The target is a bacterial DUF922 domain-containing protein.

Target sequence: MGLRLLVLFFLLLNTASRDEVTITWNESKKLSWSDFKGNIDPNSDAVAVTASGITFSFSVQQANGRNVSFKANAEAHFYPEQSWYLSDSGNDHILAHEQLHFDITELHVRQLRYGIAQLKVSQNINEDLGELHQKTNADLAKMQHAYDTQTQNSIHMERQAIWSQFVKDELNKFRAYKSK

Starting binder sequence: EKKLKTKSLDISRAKIKFIDDGKPILLTLDEKVEIDDDDGKKKYKITATVENDDDIDEDELKKLVKKLLKLRKKLLKKYVKDDDDEVEITLKIK

Folding the sequences together gives this model.
């Protein structure tokens, strides 16, 4: 059985670009179930889905065909309209499990910010920023998967507690790069 | 006996702006990875949106599309580990 690739191409004309509604990670404001506003997927066997990720932006200023400066920013975003839960399953334990998915995203934003701070402008800065972004997203996806696998999607209470403490410790390690 | 399952949907976004002669080209990459594990088969869904100036010429648009496809191939190497995996890519140009 081989790799299947489906490419859909269409052009949206005269459509104003609107950013999807997001919630930026905040230490003082945790998610609540009211933030999960997405439509339930009837084909899913999940009781909750957290949609989150890194929004990375950068610009490179050129003079005389040479890169002379750059700016980069990263944020951890939760997507209310793509996140959902089954109301019969919405309890504090599952909410804490979903919150940790978002905390894991913040952790990788902090690591990305640290990596950006180590970069200096060069004629390879576009490639350097792109590679850093790619590596960070790869690491994020790997940790999100390991988290659900090792906690058995929150069911394994001891492993859930280990993961909660691990993420808390890692966030503290990168506290200098915290989102506001 | 109900089985409890939760999922994380990874959404990677990249917004890239080039400042050359005062005309920025904003490139927005909306990367959504949904892993649907059905007997080890995974489905990846990737959406890339390009914002452009209404006055962008056809040749510049073709170059931008080519860059996006190259970036998508790099991301695919990260996610596709199994012959049974499915990948869906949607390109939007505004």
């Amino acid at each position: 059985m081989g790799l299947r690739l489906l490419v859909l191409f269409f052009l949206l004309l005269n459509t104003a670009s609107r950013d999807e509604v997001t919630i930026t990670w905040n230490e003082s404001k945790k998610l609540s179930w009211s933030d999960f506003k997405g439509n339930i997927d009837p084909n899913s066997d999940a009781v909750a889905v957290t949609a989150s990720g890194i929004t990375f932006s950068f610009s490179v200023q050129q003079a005389n065909g040479r890169n002379v400066s750059f700016k980069a920013n990263a944020e951890a975003h939760f997507y209310p309209e793509q996140s959902w839960y089954l109301s019969d399953s919405g309890n504090d334990h599952i909410l804490a499990h979903e919150q940790l998915h978002f905390d894991i995203t913040e952790l990788h934003v902090r690591q990305l910010r640290y990596g950006i701070a180590q970069l200096k402008v060069s004629q390879n800065i576009n490639e350097d920023l792109g590679e850093l972004h790619q590596k960070t997203n790869a690491d994020l996806a790997k940790m999100q998967h390991a988290y659900d696998t090792q906690t058995q999607n929150s069911i394994h209470m001891e492993r859930q507690a280990i993961w909660s403490q691990f993420v808390k410790d890692e966030l503290n390690k990168f506290r200098a790069y915290k989102s506001k | 006996e109900k089985k409890l399952k939760t999922k994380s949907l990874d959404i990677s976004r990249a917004k890239i702006k080039f400042i050359d002669d005062g005309k920025p080209i904003l490139l927005t990459l909306d990367e959504k990875v949904e892993i649907d594990d059905d007997d080890g088969k995974k489905k990846y869904k990737i959406t890339a949106t390009v914002e452009n100036d209404d006055d962008i010429d056809e040749d510049e648009l073709k170059k931008l599309v080519k860059k996006l496809l190259k970036l998508r191939k790099k991301l695919l190497k990260k996610y596709v580990k199994d012959d049974d995996d499915e990948v869906e890519i949607t390109l939007k140009i505004k």

All structures here, and every shift toward stronger or weaker binding, are computed predictions that no measurement has confirmed.

## Mutant 1: L68R

Problem: What happens when L68R puts a charged side chain in the binder's helix?

Solution: Predicted binding is stronger, and this mutant becomes the working design. Leu68 has no stable partner on the target, whereas arginine's long, polar side chain hydrogen-bonds to target Asn126. Other contacts along the helix may add to the gain: binder Arg72 now hydrogen-bonds to target His133, and binder Lys78 forms a salt bridge with target Glu131.

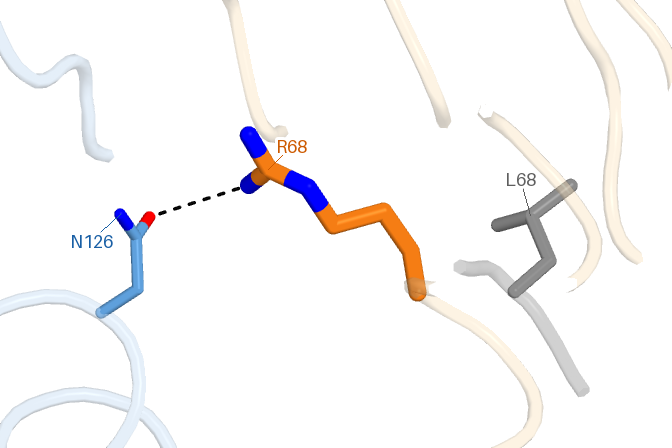
L68R with the old binder laid onto the new pose, showing the old side chain in gray, the new in orange and target Asn126 in blue. Dashes in these pictures mark polar contacts in a single prediction; some don't hold up in repeat predictions, and the text doesn't count them.

## Mutant 2: K7N+R13A

Problem: How does the binder fare when K7N+R13A removes positive charge from its first strand?

Solution: It scores far below the working design. Lys7 forms a salt bridge with target Asp45, Arg13 rests against target Thr55, and both make backbone hydrogen bonds to a target strand. The mutant cannot be placed reliably on the target, so its contacts are unknown, and neither change can be blamed alone.

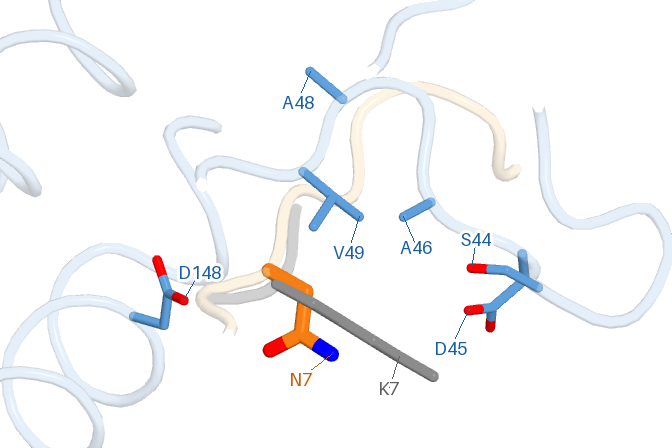
K7N with target Asp45, Ala46 and Ala48.

## Mutant 3: L9I+D85A+K92Y

Problem: What does L9I+D85A+K92Y do, altering the binder's first strand, a loop and the fourth strand?

Solution: The calculation disfavors it. Ile9 keeps leucine's contacts with target Val49 and Ala51, position 85 stays at the fringe of the interface, and Tyr92 reaches target Phe10 as well as Leu12. These local contacts do not explain the drop, though the loss of binder Arg68's bond to target Asn126 may contribute.

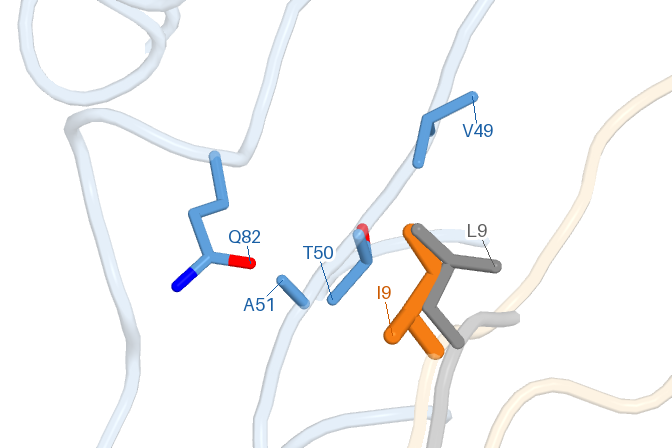
L9I with target Val49, Thr50 and Ala51.

## Mutant 4: L71R+Y79L

Problem: How does L71R+Y79L, in the binder's helix, compare?

Solution: It underperforms in silico. Leu71 lies against target Glu127, which arginine only grazes despite its complementary charge. Binder Tyr79 covers target Gln134, Lys135 and Ala138, while leucine meets Lys142 instead. Binder Arg68 also loses its hydrogen bond, suggesting that the pair loosens the helix's fit.

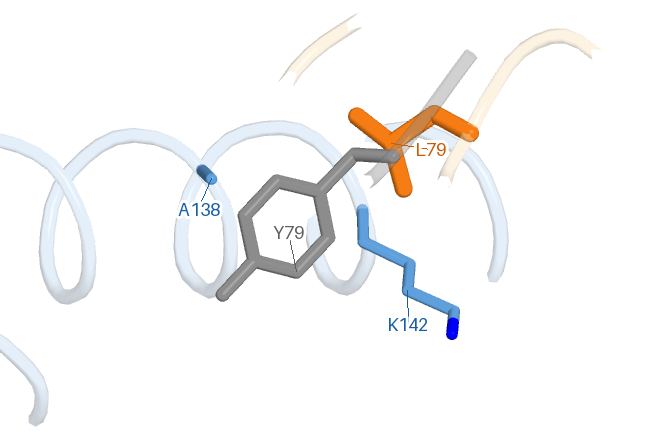
Y79L with target Ala138 and Lys142, the old binder laid onto the new pose.

## Mutant 5: I11N+I89E

Problem: What follows when I11N+I89E makes positions in the binder's first and fourth strands polar?

Solution: Predicted binding is weaker. Asn11 keeps isoleucine's contacts and adds a hydrogen bond to target Gln82. Glu89, however, gives up packing against target Leu5 and backbone pairing with Leu6 and Leu8, and the binder shifts. A charge probably suits this greasy stretch poorly, although the change is not tested alone.

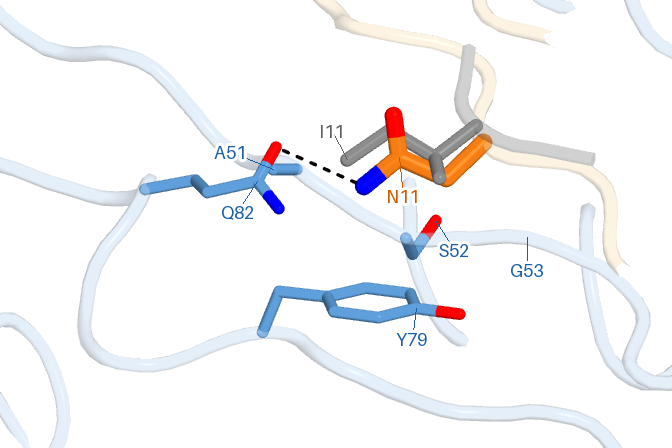
I11N with target Ser52, Tyr79 and Gln82.

## Mutant 6: K15M+L75K

Problem: K15M+L75K removes a lysine from the binder's first strand and adds one to its helix. What is the result?

Solution: The mutant is heavily disfavored by the calculation. Lys15 lies against target Ser57 and pairs with the backbone of Phe56 and Phe58, while Leu75 nestles among target Gly130, Glu131 and Gln134. Disturbing either site could be costly, but the modelled complex is too uncertain to show which matters.

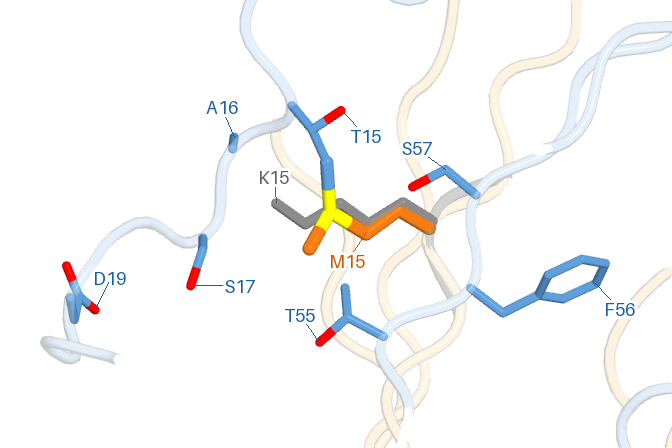
K15M with target Asp19, Phe56 and Ser57.

## Mutant 7: R72Y

Problem: What is the effect of R72Y, which places an aromatic ring in the binder's helix?

Solution: It outperforms the working design in silico and is carried forward. Arg72 hydrogen-bonds to target His133 and Gln134, whereas tyrosine merely brushes Gln134. Binder Thr6 also loses its bond to target Asp148. The contacts do not account for the gain, but they suggest that these hydrogen bonds are dispensable.

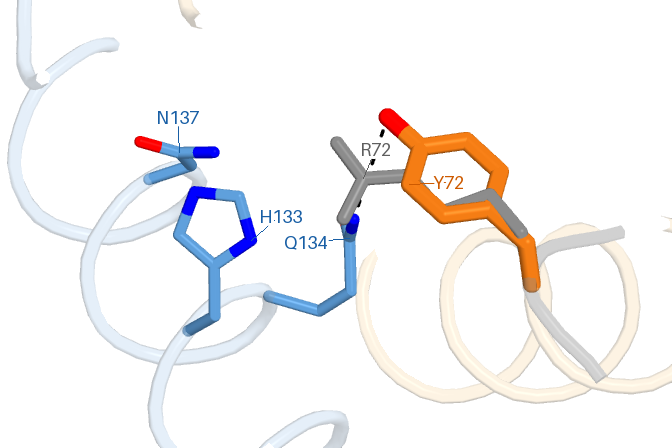
R72Y with target His133, Gln134 and Asn137.

## Mutant 8: L4V

Problem: What happens when L4V shortens a side chain in the binder's N-terminal loop?

Solution: The mutant scores below the working design. Leu4 loosely spans a target patch that includes Val47, Ile94 and Ile155, while valine settles against Ile155 alone. Binder Lys5 and Thr6 lose their contacts with target Asn153, so the smaller side chain may position the loop less well.

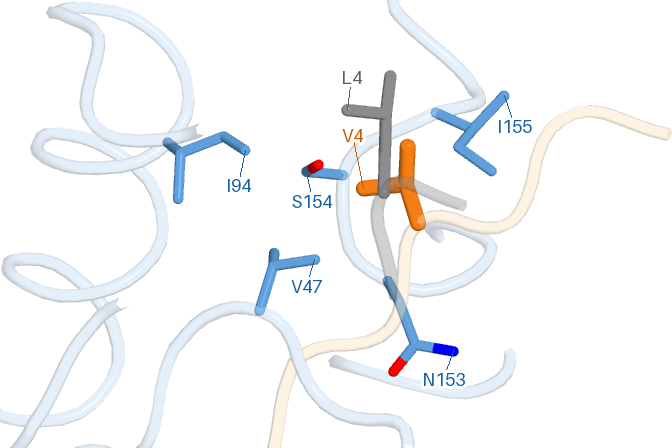
L4V with target Val47, Ile94 and Ile155.

## Mutant 9: K3L

Problem: How does K3L, a hydrophobic change in the same binder loop, fare?

Solution: Predicted binding is essentially unchanged, and the working design keeps Lys3. Lysine makes no lasting contact, while leucine reaches target Ile155. Binder Thr6 gains a hydrogen bond to target Glu98, and binder Asp10 leaves target Ala141. These differences may be small or may cancel.

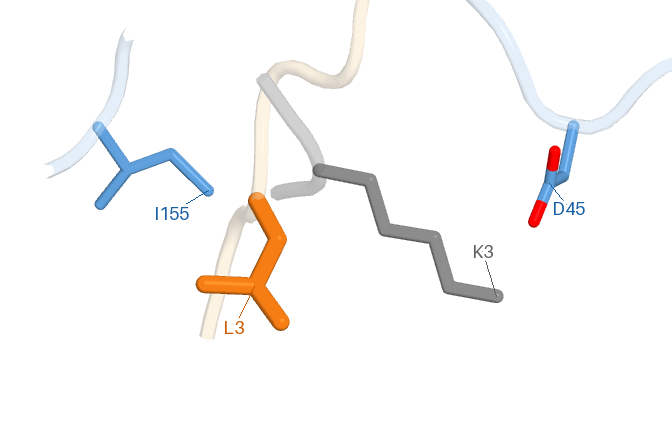
K3L with target Asp45 and Ile155.

## Mutant 10: I11M+P24Y

Problem: What does I11M+P24Y, in the binder's first and second strands, do?

Solution: It underperforms by a wide margin in silico. Met11 retains isoleucine's backbone bonds and its contact with target Tyr79, and adds packing against target Ala51 and Ser52. Neither proline nor tyrosine at position 24 holds a target contact, yet the binder shifts. Replacing the proline might disturb the binder's own fold, but the contacts leave the cause open.

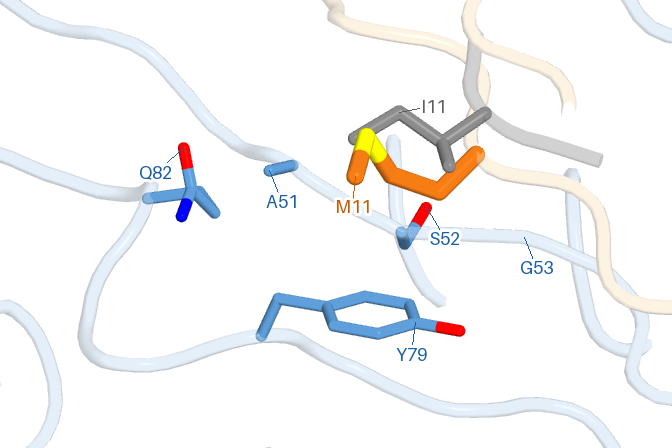
I11M with target Ala51, Ser52 and Tyr79.

## Mutant 11: L4F+I11M+I35T

Problem: How does L4F+I11M+I35T compare, combining the same methionine with changes in the binder's N-terminal loop and second strand?

Solution: The calculation favors it, and all three changes join the working design. Phe4 sits against target Val47 and Ile94, which leucine only skims. The flexible Met11 again adds packing with target Ala51 and Ser52, though it loses a backbone bond to Ile54. Position 35 stays off the interface. Better hydrophobic packing is a plausible cause, but no single change can take the credit. Methionine's presence here does point to P24Y, or its combination with I11M, as the trouble in mutant 10.

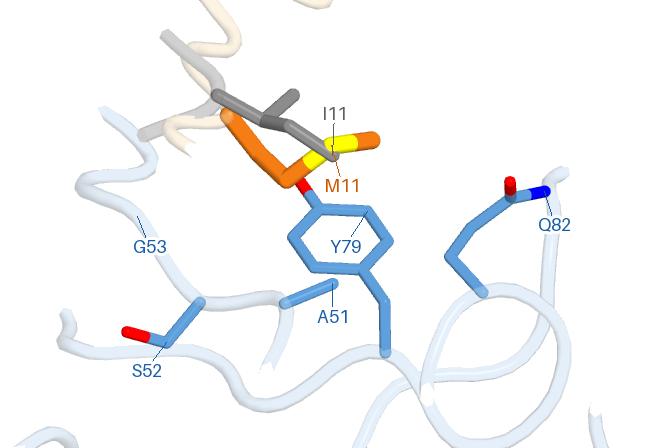
I11M with target Ala51, Ser52, Gly53 and Tyr79.

## Mutant 12: E58I+L75K

Problem: What follows when E58I+L75K makes the binder's helix more positive?

Solution: Predicted binding is much weaker. Ile58 loses glutamate's faint contact with target Leu11. Lys75 hydrogen-bonds to the backbone of target Glu127 and still touches Glu131, but gives up leucine's fit against Gly130. Binder Leu71 and Tyr79 lose packing too. Glycine leaves a shallow hollow on a helix that leucine may fill better, which would also fit mutant 6, although L75K never appears alone.

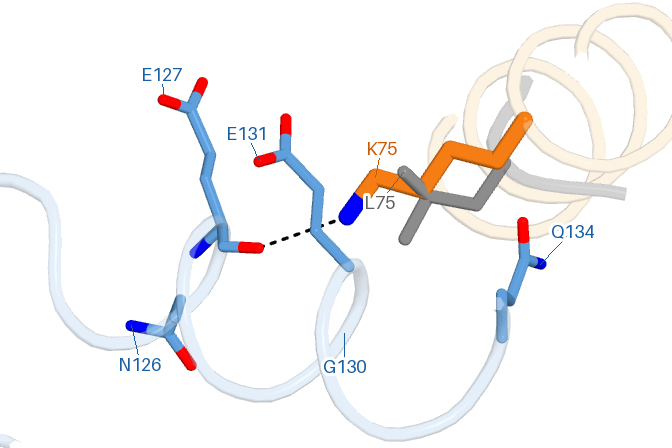
L75K with target Glu127, Gly130 and Glu131.

## Mutant 13: F4Y+V80F

Problem: What is the effect of F4Y+V80F, adding a hydroxyl to the binder's N-terminal loop and a ring to its helix?

Solution: The mutant scores about level with the working design and is not kept. Tyr4 trades target Val47 and Ile94 for Ile155. Phe80 reaches target Asn137 and Ala138, whereas valine has no regular partner. Either ring seems acceptable at position 4, unless the two changes offset each other.

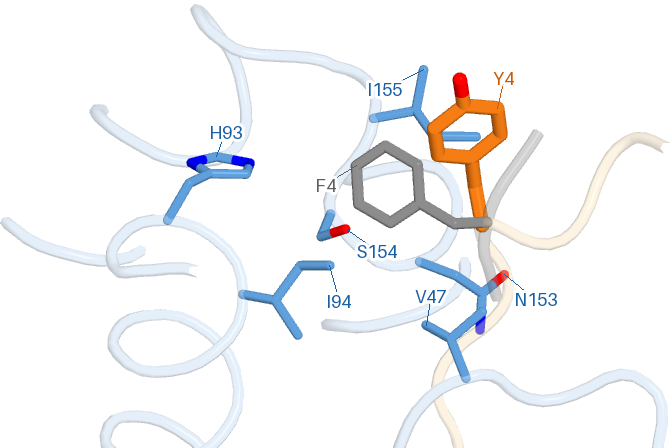
F4Y with target Val47, Ile94 and Ile155.

## Mutant 14: D10P+L61I

Problem: How does D10P+L61I fare, with proline in the binder's first strand and isoleucine in its helix?

Solution: It scores above the working design and replaces it. Asp10 rests against target Ala141, whereas proline only grazes target Ser52. Position 61 has no lasting target contact either way, and binder Val80 newly meets target Gln134. The contacts offer little explanation. Proline may stiffen the strand in a suitable shape, or Ile61 may alter the binder's internal packing.

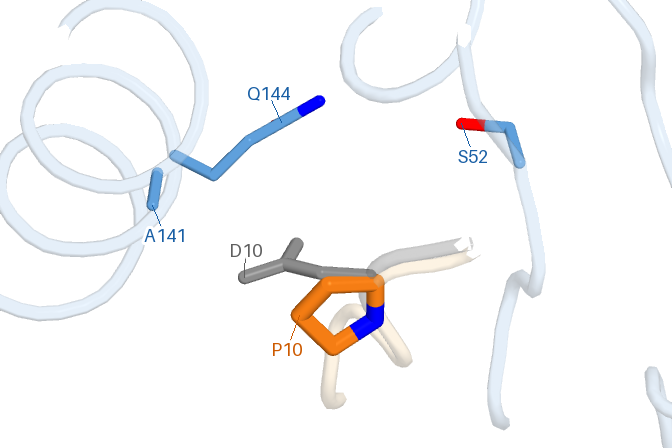
D10P with target Ser52, Ala141 and Gln144.

## Mutant 15: R13V

Problem: What happens when R13V puts a short, branched side chain in the binder's first strand?

Solution: The calculation has no clear preference, so Arg13 stays. Valine loses arginine's contact with target Asp19 but preserves the packing against Thr55 and the backbone bonds to Ile54 and Phe56. Strand pairing therefore seems to matter more here than charge.

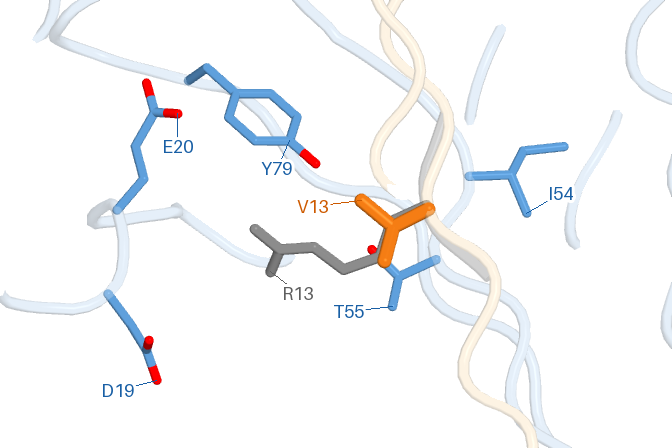
R13V with target Asp19, Ile54, Thr55 and Phe56.

## The resulting design

The best design overall is mutant 14, which carries L4F+D10P+I11M+I35T+L61I+L68R+R72Y. Its predicted binding is far stronger than that of the starting binder.

Final binder sequence: EKKFKTKSLPMSRAKIKFIDDGKPILLTLDEKVETDDDDGKKKYKITATVENDDDIDEDEIKKLVKKRLKLYKKLLKKYVKDDDDEVEITLKIK

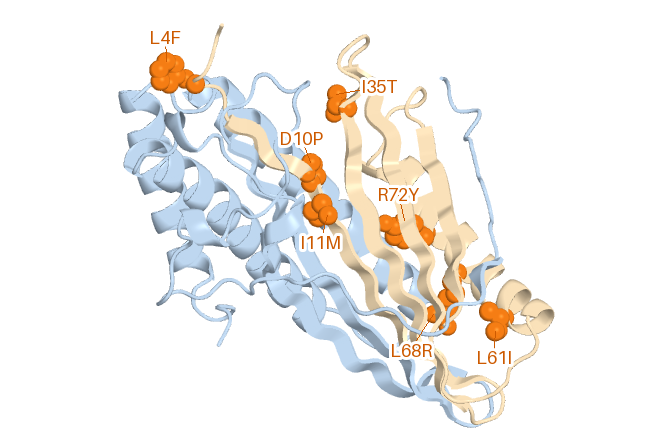
The whole final complex, with the target pale blue, the binder pale orange and the side chains that differ from the start as orange spheres.

## What this target wants

The predictions favor a binder strand, roughly positions 5 to 17, whose backbone pairs with target Val47 through Phe58. Along it, the best design has hydrophobic Leu9 and Met11 against target Ala51, and small hydroxyl side chains at Thr6 and Ser12 bonding to the target's helices. Position 13 accepts arginine or valine, and a large aromatic residue appears to suit loop position 4.

On the binder's helix, they favor arginine at 68 for target Asn126, leucines at 71 and 75 against target Glu127 and Gly130, and tyrosines at 72 and 79. The binder's fourth strand offers hydrophobic side chains to the target's leucine-rich N-terminal stretch.

The predictions disfavor shrinking binder position 4 to valine. On the less certain evidence of combined changes, they also argue against lysine at 75, glutamate at 89, tyrosine at 24, and replacing Lys7 and Arg13 together.